The target is a DUF2977 domain-containing protein from Anaerofustis. Its binding site spans strands, an adjoining loop and helices bearing charged and aromatic side chains.

Target sequence: MMEIKYDDNNYVVGFSTLGGIDGGVAFNGEIPSDFDEFYYAYYLDNNILVKDLSKIKEKVNKEELFNELNSIYEWFVEYDNQVKQYERCSRLGIAFDKDINSLDNEAIKKQIRIKEIEKKMSN

Starting nanobody, numbered sequentially along its chain: QVQLVESGGGLVQAGGSLRLACIASGRTFVIPAVAWFRQAPGKEREFVAAIGRKGDITYYGESVKGRFTISRDNAKNTVYLQMNRLKPEDTAVYFCAAAFFGFGITDSESNFDFWGQGTQVTVSS

Structure prediction before any mutation:
């Protein structure tokens, strides 16, 4: 038995295949074939579950931001290694083979981007 | 990458209490929906409880409703499962699971992107 919980705008905010979701309502209409994957994109209109593609776009956008953030953290792993090499070269009086100021400028840009992404993902 | 770590499992007598914690490491700004599942030996994994990103939506499996309480502290990026009046039937490995990209909660395992390794809870009679 499918029980569905709706928000004040009748969007699906949860569902239960086992029953017993607090505030859930039994739904006896046709369950869309993609409901398990895309339940959050549906709203109830006259006992019919209607798909709102903008909700799927919102989720895809969040996934893209999360992936970008992971790439930035991976970049910082290598950046940290370059900083260590730069410091060793300086102590030994030998040349460092990259432009540390350019790396630092890129790091600043990525720190700003991290803050932007965090704001967008926090709702 | 996001990693989920469960803690707080152990051995307890029937009627006792335990508090499990699920901590998301490495990403303090990401606030996922979280669910607890459990798996007893020789049985399929079953839904226990779920909590939404803001903590405003909770959902409990029928067998634990009234005894277990799920909560979260987003400043610590931690979700808790308070388990009271424990029974031998509650003996299982407890897993936390997270969904970072959805807007709701569900008891369907396929909607959770990340899973912890599990923590053993044993309730002696």
């Amino acid at each position: 038995m499918m029980e569905i919980k709706y928000d004040d705008n009748n969007y699906v905010v949860g569902f239960s295949t086992l029953g017993g979701i607090d505030g859930g309502v039994a739904f006896n209409g046709e369950i869309p074939s993609d409901f398990d994957e895309f339940y959050y994109a549906y709203y109830l209109d006259n006992n019919i579950l209607v798909k709102d593609l903008s909700k799927i776009k919102e989720k895809v956008n969040k996934e893209e931001l999360f992936n970008e953030l992971n790439s930035i953290y991976e970049w910082f792993v290598e950046y940290d290694n370059q900083v260590k090499q730069y410091e060793r070269c300086s102590r030994l009086g030998i040349a460092f083979d990259k432009d540390i100021n350019s790396l630092d400028n890129e790091a600043i840009k990525k720190q700003i981007r991290i803050k932007e992404i965090e704001k967008k993902m926090s709702n | 990458q996001v990693q989920l770590v469960e803690s707080g499992g152990g051995l307890v007598q029937a009627g006792g209490s335990l508090r499990l914690a699920c901590i998301a490491s490495g990403r303090t700004f990401v606030i996922p929906a979280v669910a607890w599942f459990r798996q007893a030996p020789g049985k399929e994994r079953e839904f226990v409880a779920a909590i939404g990103r803001k903590g405003d939506i909770t959902y409990y499996g029928e067998s634990v409703k009234g005894r277990f309480t799920i909560s979260r502290d987003n400043a610590k990026n931690t979700v808790y499962l308070q388990m009271n009046r424990l029974k031998p039937e509650d003996t299982a490995v407890y897993f936390c699971a997270a969904a970072f990209f959805g807007f709701g909660i569900t008891d369907s395992e396929s909607n959770f992107d990340f899973w912890g390794q599990g923590t053993q809870v044993t309730v002696s009679s």

All structures and binding effects here are model predictions, not experimental findings. Each mutant is compared with the template, the best design so far. Mutated residues belong to the binder, and the residues they touch belong to the target.

## Positions 59 and 107

Tyr59 in CDR2 hydrogen-bonds to Ser16 and the Gly19 backbone; Asp107 in CDR3 bonds to Ser16 and the Thr17 and Leu18 backbone. Is changing tyrosine 59 to phenylalanine and aspartate 107 to methionine harmful or helpful?

Harmful, the prediction says. No reliable pose emerges, perhaps because both side chains lose their hydrogen-bonding oxygens.

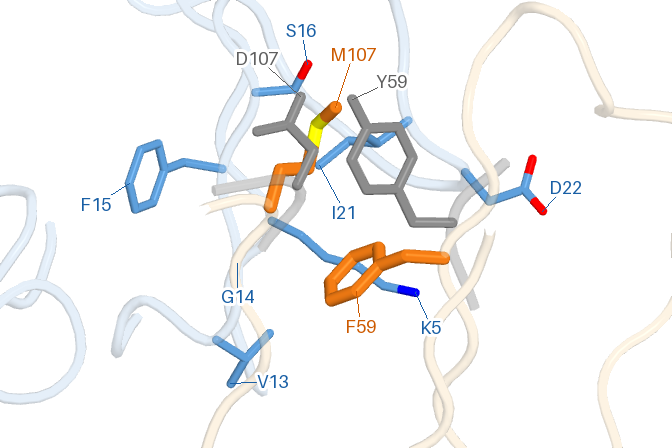
Tyrosine 59 to phenylalanine and aspartate 107 to methionine near target Ser16 and Ile21, with old side chains gray, new ones orange and target residues blue. Only one of the repeated predictions is pictured each time, with dashes for its possible hydrogen bonds; the description keeps to bonds found in a majority of the models.

## Positions 108 and 110

Both CDR3 serines hydrogen-bond to Asp36, and Ser108 also touches Phe15. Does changing serines 108 and 110 to arginine compromise binding?

No, it's a predicted improvement, and this mutant becomes the template. Both arginines form salt bridges with Asp36, so charge pairing probably outweighs two hydrogen bonds lost elsewhere.

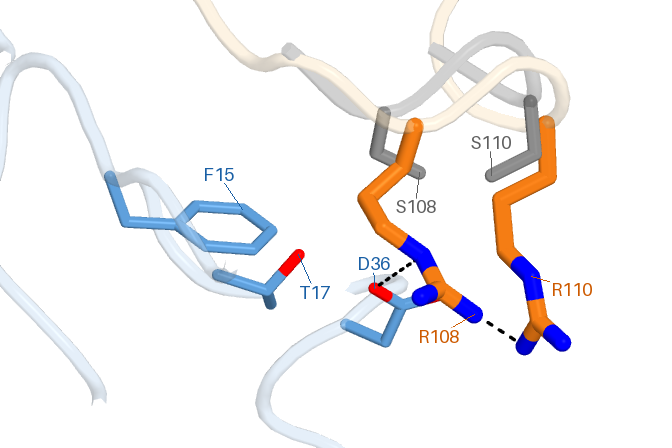
Serines 108 and 110 to arginine, with target Phe15 and Asp36.

## Positions 104 and 106

In CDR3, Gly104 grazes Val13 and Tyr39, while Thr106 packs against Phe15 and Tyr39. Are glycine 104 to leucine and threonine 106 to glutamine bad news?

Yes, very bad news for predicted binding. The complex cannot be placed confidently; larger side chains may crowd this stretch.

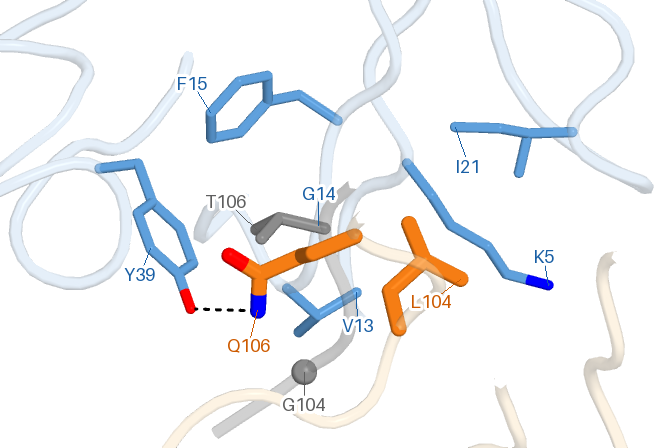
Glycine 104 to leucine and threonine 106 to glutamine, with target Val13, Phe15 and Tyr39.

## Positions 53 and 101

Arg53 in CDR2 bonds to the Ser122 backbone; Phe101 in CDR3 contacts Lys62, Glu63, Phe66 and Met121. Do arginine 53 to tyrosine and phenylalanine 101 to tyrosine improve binding, or are they a liability?

They're a predicted liability. The pose becomes uncertain, leaving the cause unclear.

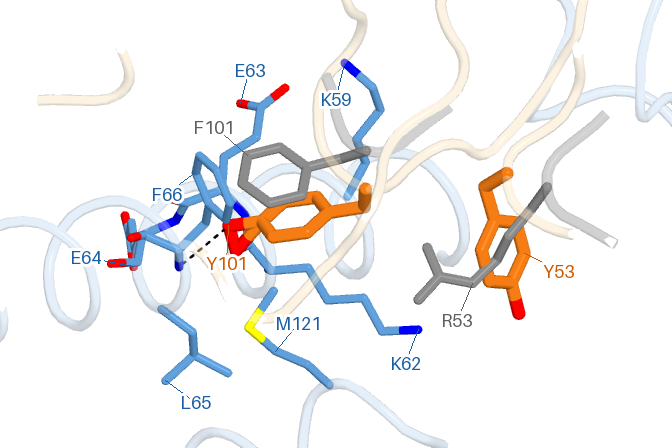
Arginine 53 and phenylalanine 101 to tyrosine, with target Lys62, Phe66 and Met121.

## Positions 29 and 106

Phe29 in CDR1 rests against Glu118, and Thr106 against Phe15 and Tyr39. Do phenylalanine 29 to tyrosine and threonine 106 to alanine make a better, worse or equivalent binder?

A far worse binder in the model, with no trustworthy pose. Alanine may leave a gap, though the added hydroxyl at 29 could also be responsible.

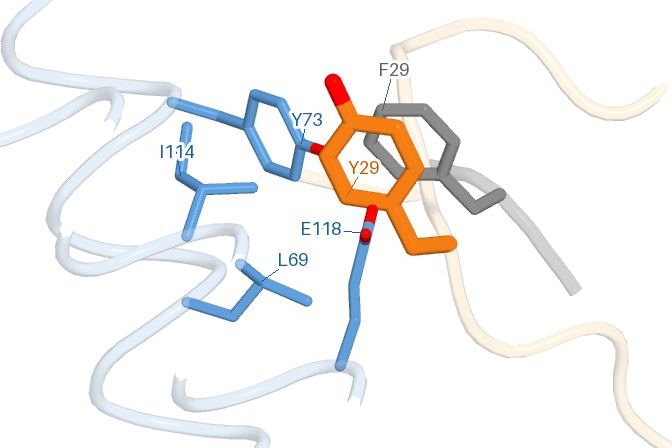
Phenylalanine 29 to tyrosine, with target Leu69 and Glu118.

## Positions 110 and 114

Arg110 pairs with Asp36, and Phe114 in CDR3 leans on Phe66. How do arginine 110 to isoleucine and phenylalanine 114 to valine affect affinity?

Predicted affinity decreases. No clear binding mode remains, plausibly because a charge and an aromatic contact disappear together.

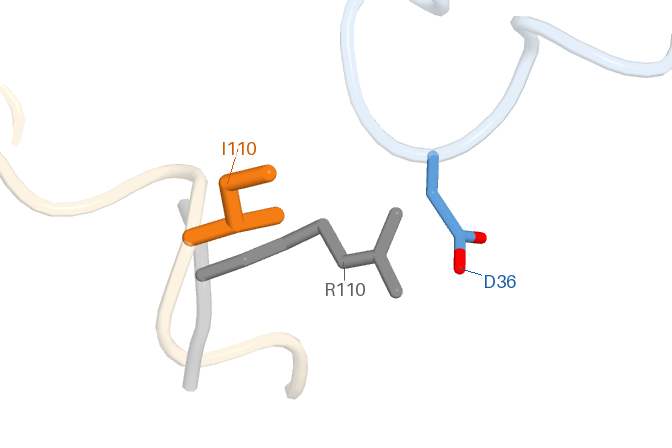
Arginine 110 to isoleucine, with target Asp36.

## Positions 59 and 105

Tyr59 bonds to Ser16 and covers Gly20 and Ile21; Ile105 in CDR3 pairs backbone to backbone with Val13 and Phe15. Are tyrosine 59 to alanine and isoleucine 105 to glutamine harmful or helpful?

Harmful, by prediction, and the docking is unsettled. Alanine removes the ring, and glutamine may support strand pairing less well than branched isoleucine.

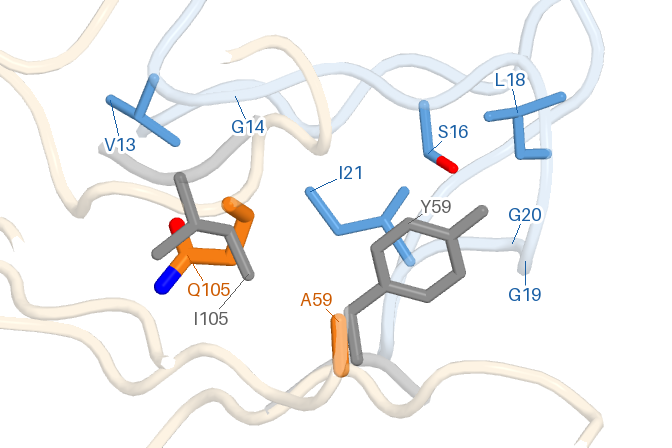
Tyrosine 59 to alanine and isoleucine 105 to glutamine, with target Val13, Ser16 and Ile21.

## Positions 103 and 112

In CDR3, Phe103 packs against Tyr40, Glu58 and Lys62, while Phe112 has no lasting contact. Do phenylalanine 103 to serine and phenylalanine 112 to tyrosine compromise binding?

No, predicted binding improves, and both join the template. Ser103 only brushes Tyr39 and Lys59, and Tyr112 makes no steady contact. However, the binder's Gly104 backbone and Asn111 gain hydrogen bonds to target Tyr39, suggesting that the loop settles differently with less bulk.

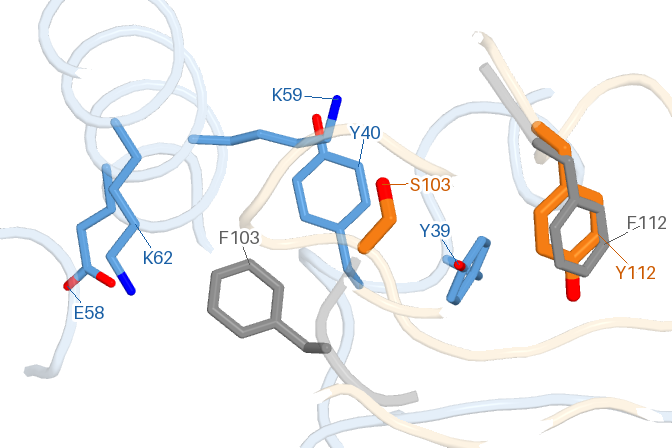
Phenylalanine 103 to serine and phenylalanine 112 to tyrosine, with target Tyr39, Tyr40 and Lys62.

## Positions 32 and 101

Pro32 in CDR1 has no steady partner; Phe101 touches Lys62, Phe66 and Met121. Are proline 32 to asparagine and phenylalanine 101 to leucine bad news?

No, they're very good news for predicted binding, and both enter the template. Asn32 still lacks a partner, and Leu101 keeps only Lys62. The binder's Arg27, Val30 and Phe100 gain packing on target Leu69, Phe66 and Met121, respectively, while other contacts lapse. The loops may fit the helices better, but neither mutation can be credited alone.

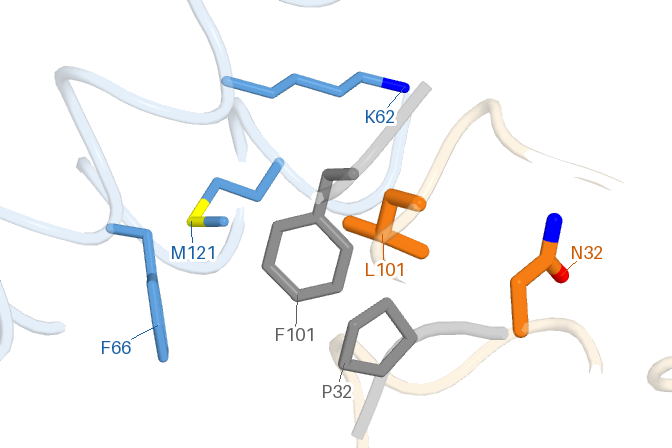
Phenylalanine 101 to leucine and proline 32 to asparagine, with target Lys62, Phe66 and Met121.

## Positions 56 and 106

Asp56 in CDR2 barely reaches Asp22; Thr106 contacts Phe15 and Tyr39. Do aspartate 56 to glycine and threonine 106 to serine improve binding, or are they a liability?

A liability, as modelled. Gly56 remains peripheral, while Ser106 keeps Phe15 but loses Tyr39. Threonine's methyl group probably helps it reach both rings.

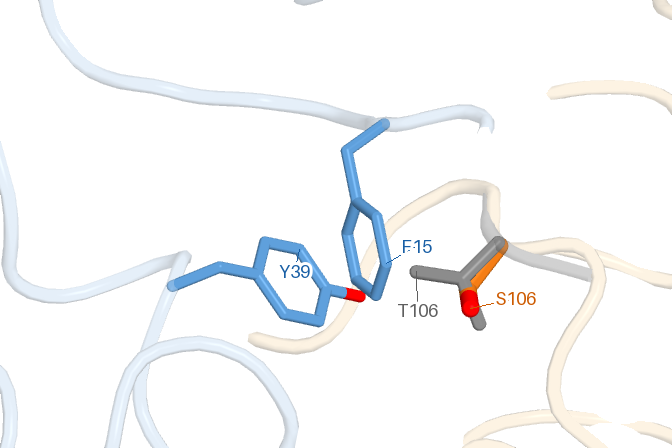
Threonine 106 to serine, with target Phe15 and Tyr39.

## Positions 101 and 108

Leu101 touches Lys62; Arg108 lies on Phe15 and pairs with Asp36. Do leucine 101 to proline and arginine 108 to leucine give a better, worse or equivalent binder?

A worse binder, computationally. Pro101 merely skims Lys59 and Lys62, and Leu108 contacts Phe15 and Asp36 without a salt bridge. Greasy packing seems a poor substitute for charge, though proline may also distort the loop.

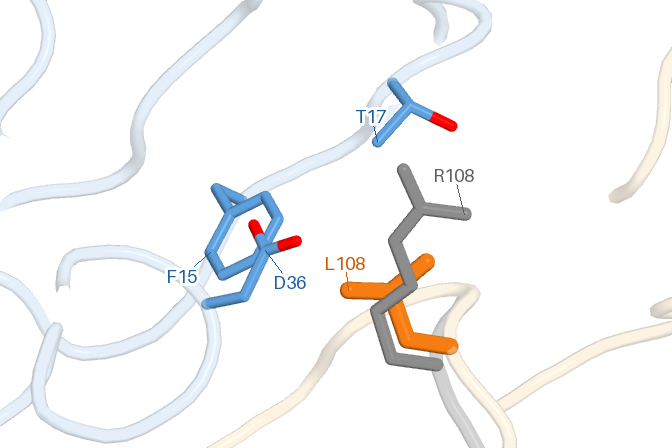
Arginine 108 to leucine, with target Phe15 and Asp36.

## Positions 56 and 108

Asp56 sits at the edge of Asp22, and Arg108 engages Phe15 and Asp36. What do aspartate 56 to arginine and arginine 108 to asparagine do to affinity?

Computed affinity falls. Arg56 forms no salt bridge with Asp22, Asn108 offers only a hydrogen bond to Asp36, and the binder's Arg110 loses its bridges to Asp36 and Glu37. The two CDR3 arginines may work together.

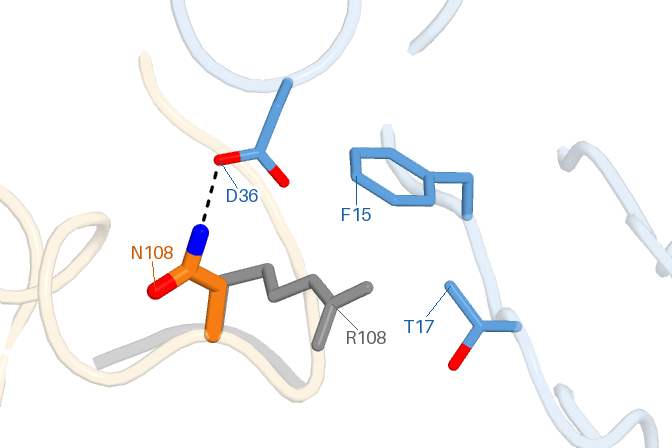
Arginine 108 to asparagine, with target Phe15 and Asp36.

## Positions 57 and 104

Ile57 in CDR2 packs against Lys5, and the Gly104 backbone bonds to Tyr39. Are isoleucine 57 to proline and glycine 104 to arginine harmful or helpful?

Very harmful in the prediction. Both contacts survive, and Arg104 adds packing on Val13 and Tyr39, although binder Ile105 leaves target Ile21. The contacts don't explain so large a drop; backbone strain is possible.

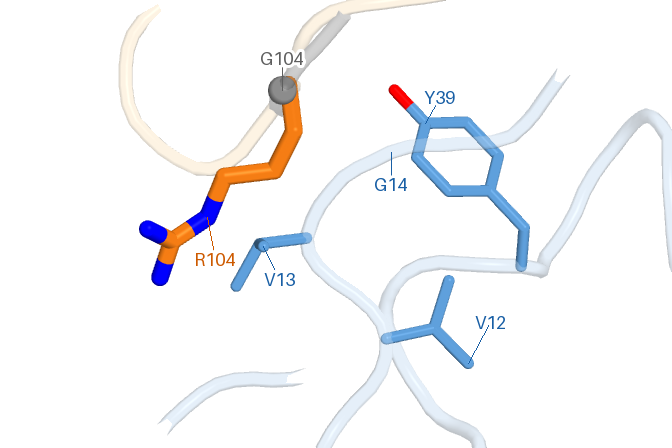
Glycine 104 to arginine, with target Val13 and Tyr39.

## Positions 59 and 104

Tyr59 contacts Ser16, Gly20 and Ile21, while Gly104 bonds to Tyr39. Do tyrosine 59 to isoleucine and glycine 104 to leucine compromise binding?

Yes, they are expected to. Ile59 loses Gly20 and the Ser16 hydrogen bond. Leu104 adds packing on Val13, Tyr39 and Tyr40, but the binder's Ile105, Arg110 and Phe114 each lose a contact. Bulk at 104 may displace CDR3.

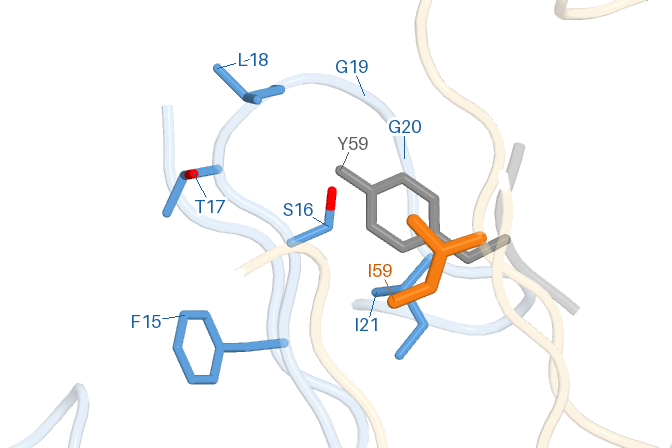
Tyrosine 59 to isoleucine, with target Ser16, Gly20 and Ile21.

## Positions 57 and 111

Ile57 touches Lys5, and Asn111 in CDR3 hydrogen-bonds to Tyr39. Are isoleucine 57 to valine and asparagine 111 to leucine bad news?

Yes, bad news for modelled binding. Val57 keeps Lys5. Leu111 packs against Phe15, Asp36 and Tyr39 but loses the hydrogen bond, and binder Arg110 lets go of target Glu37. This spot likely prefers a polar side chain.

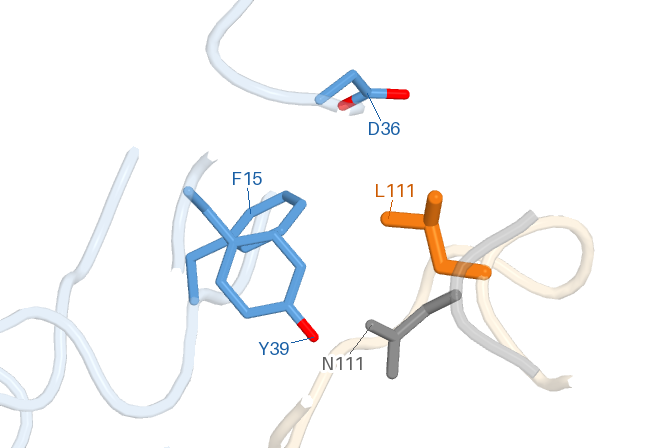
Asparagine 111 to leucine, with target Phe15, Asp36 and Tyr39.

## What the target wants

The best design carries Asn32, Leu101, Ser103, Arg108, Arg110 and Tyr112. It is predicted to bind far better than the start, with a confidently modelled interface.

Final sequence: QVQLVESGGGLVQAGGSLRLACIASGRTFVINAVAWFRQAPGKEREFVAAIGRKGDITYYGESVKGRFTISRDNAKNTVYLQMNRLKPEDTAVYFCAAAFLGSGITDRERNYDFWGQGTQVTVSS

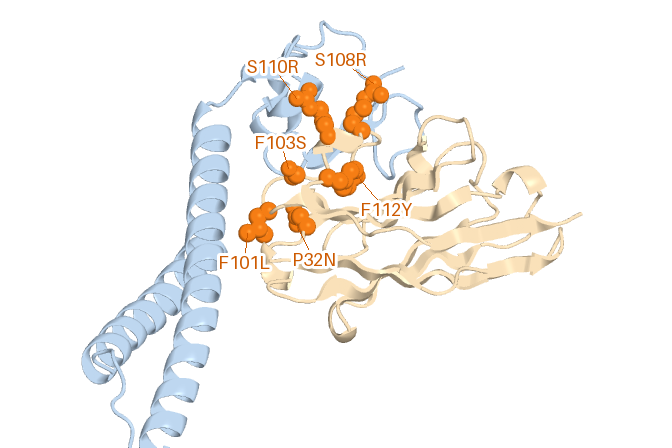
The final complex, with the target pale blue, the binder pale orange and side chains that differ from the start as orange spheres.

Mutations come in pairs, so single-position preferences are inferences. The predictions favor arginines at binder positions 108 and 110 facing the target's acidic Asp36 and Glu37. They favor small Ser103 and Gly104, Ile105 pairing with the target strand, Thr106 against Phe15 and Tyr39, and polar Asn111 bonding to Tyr39. Beside the target loop, Tyr59 supplies both a ring and a hydroxyl. On the helices, binder Arg27, Phe29, Val30, Phe100 and Phe114 cover the hydrophobic surface around target Phe66, Leu69 and Met121, with medium-sized leucine favored at 101.

The predictions argue against enlarging Gly104, resizing Thr106, replacing Tyr59, putting proline at 57 or 101, and trading salt bridges or hydrogen bonds for extra hydrophobic contact.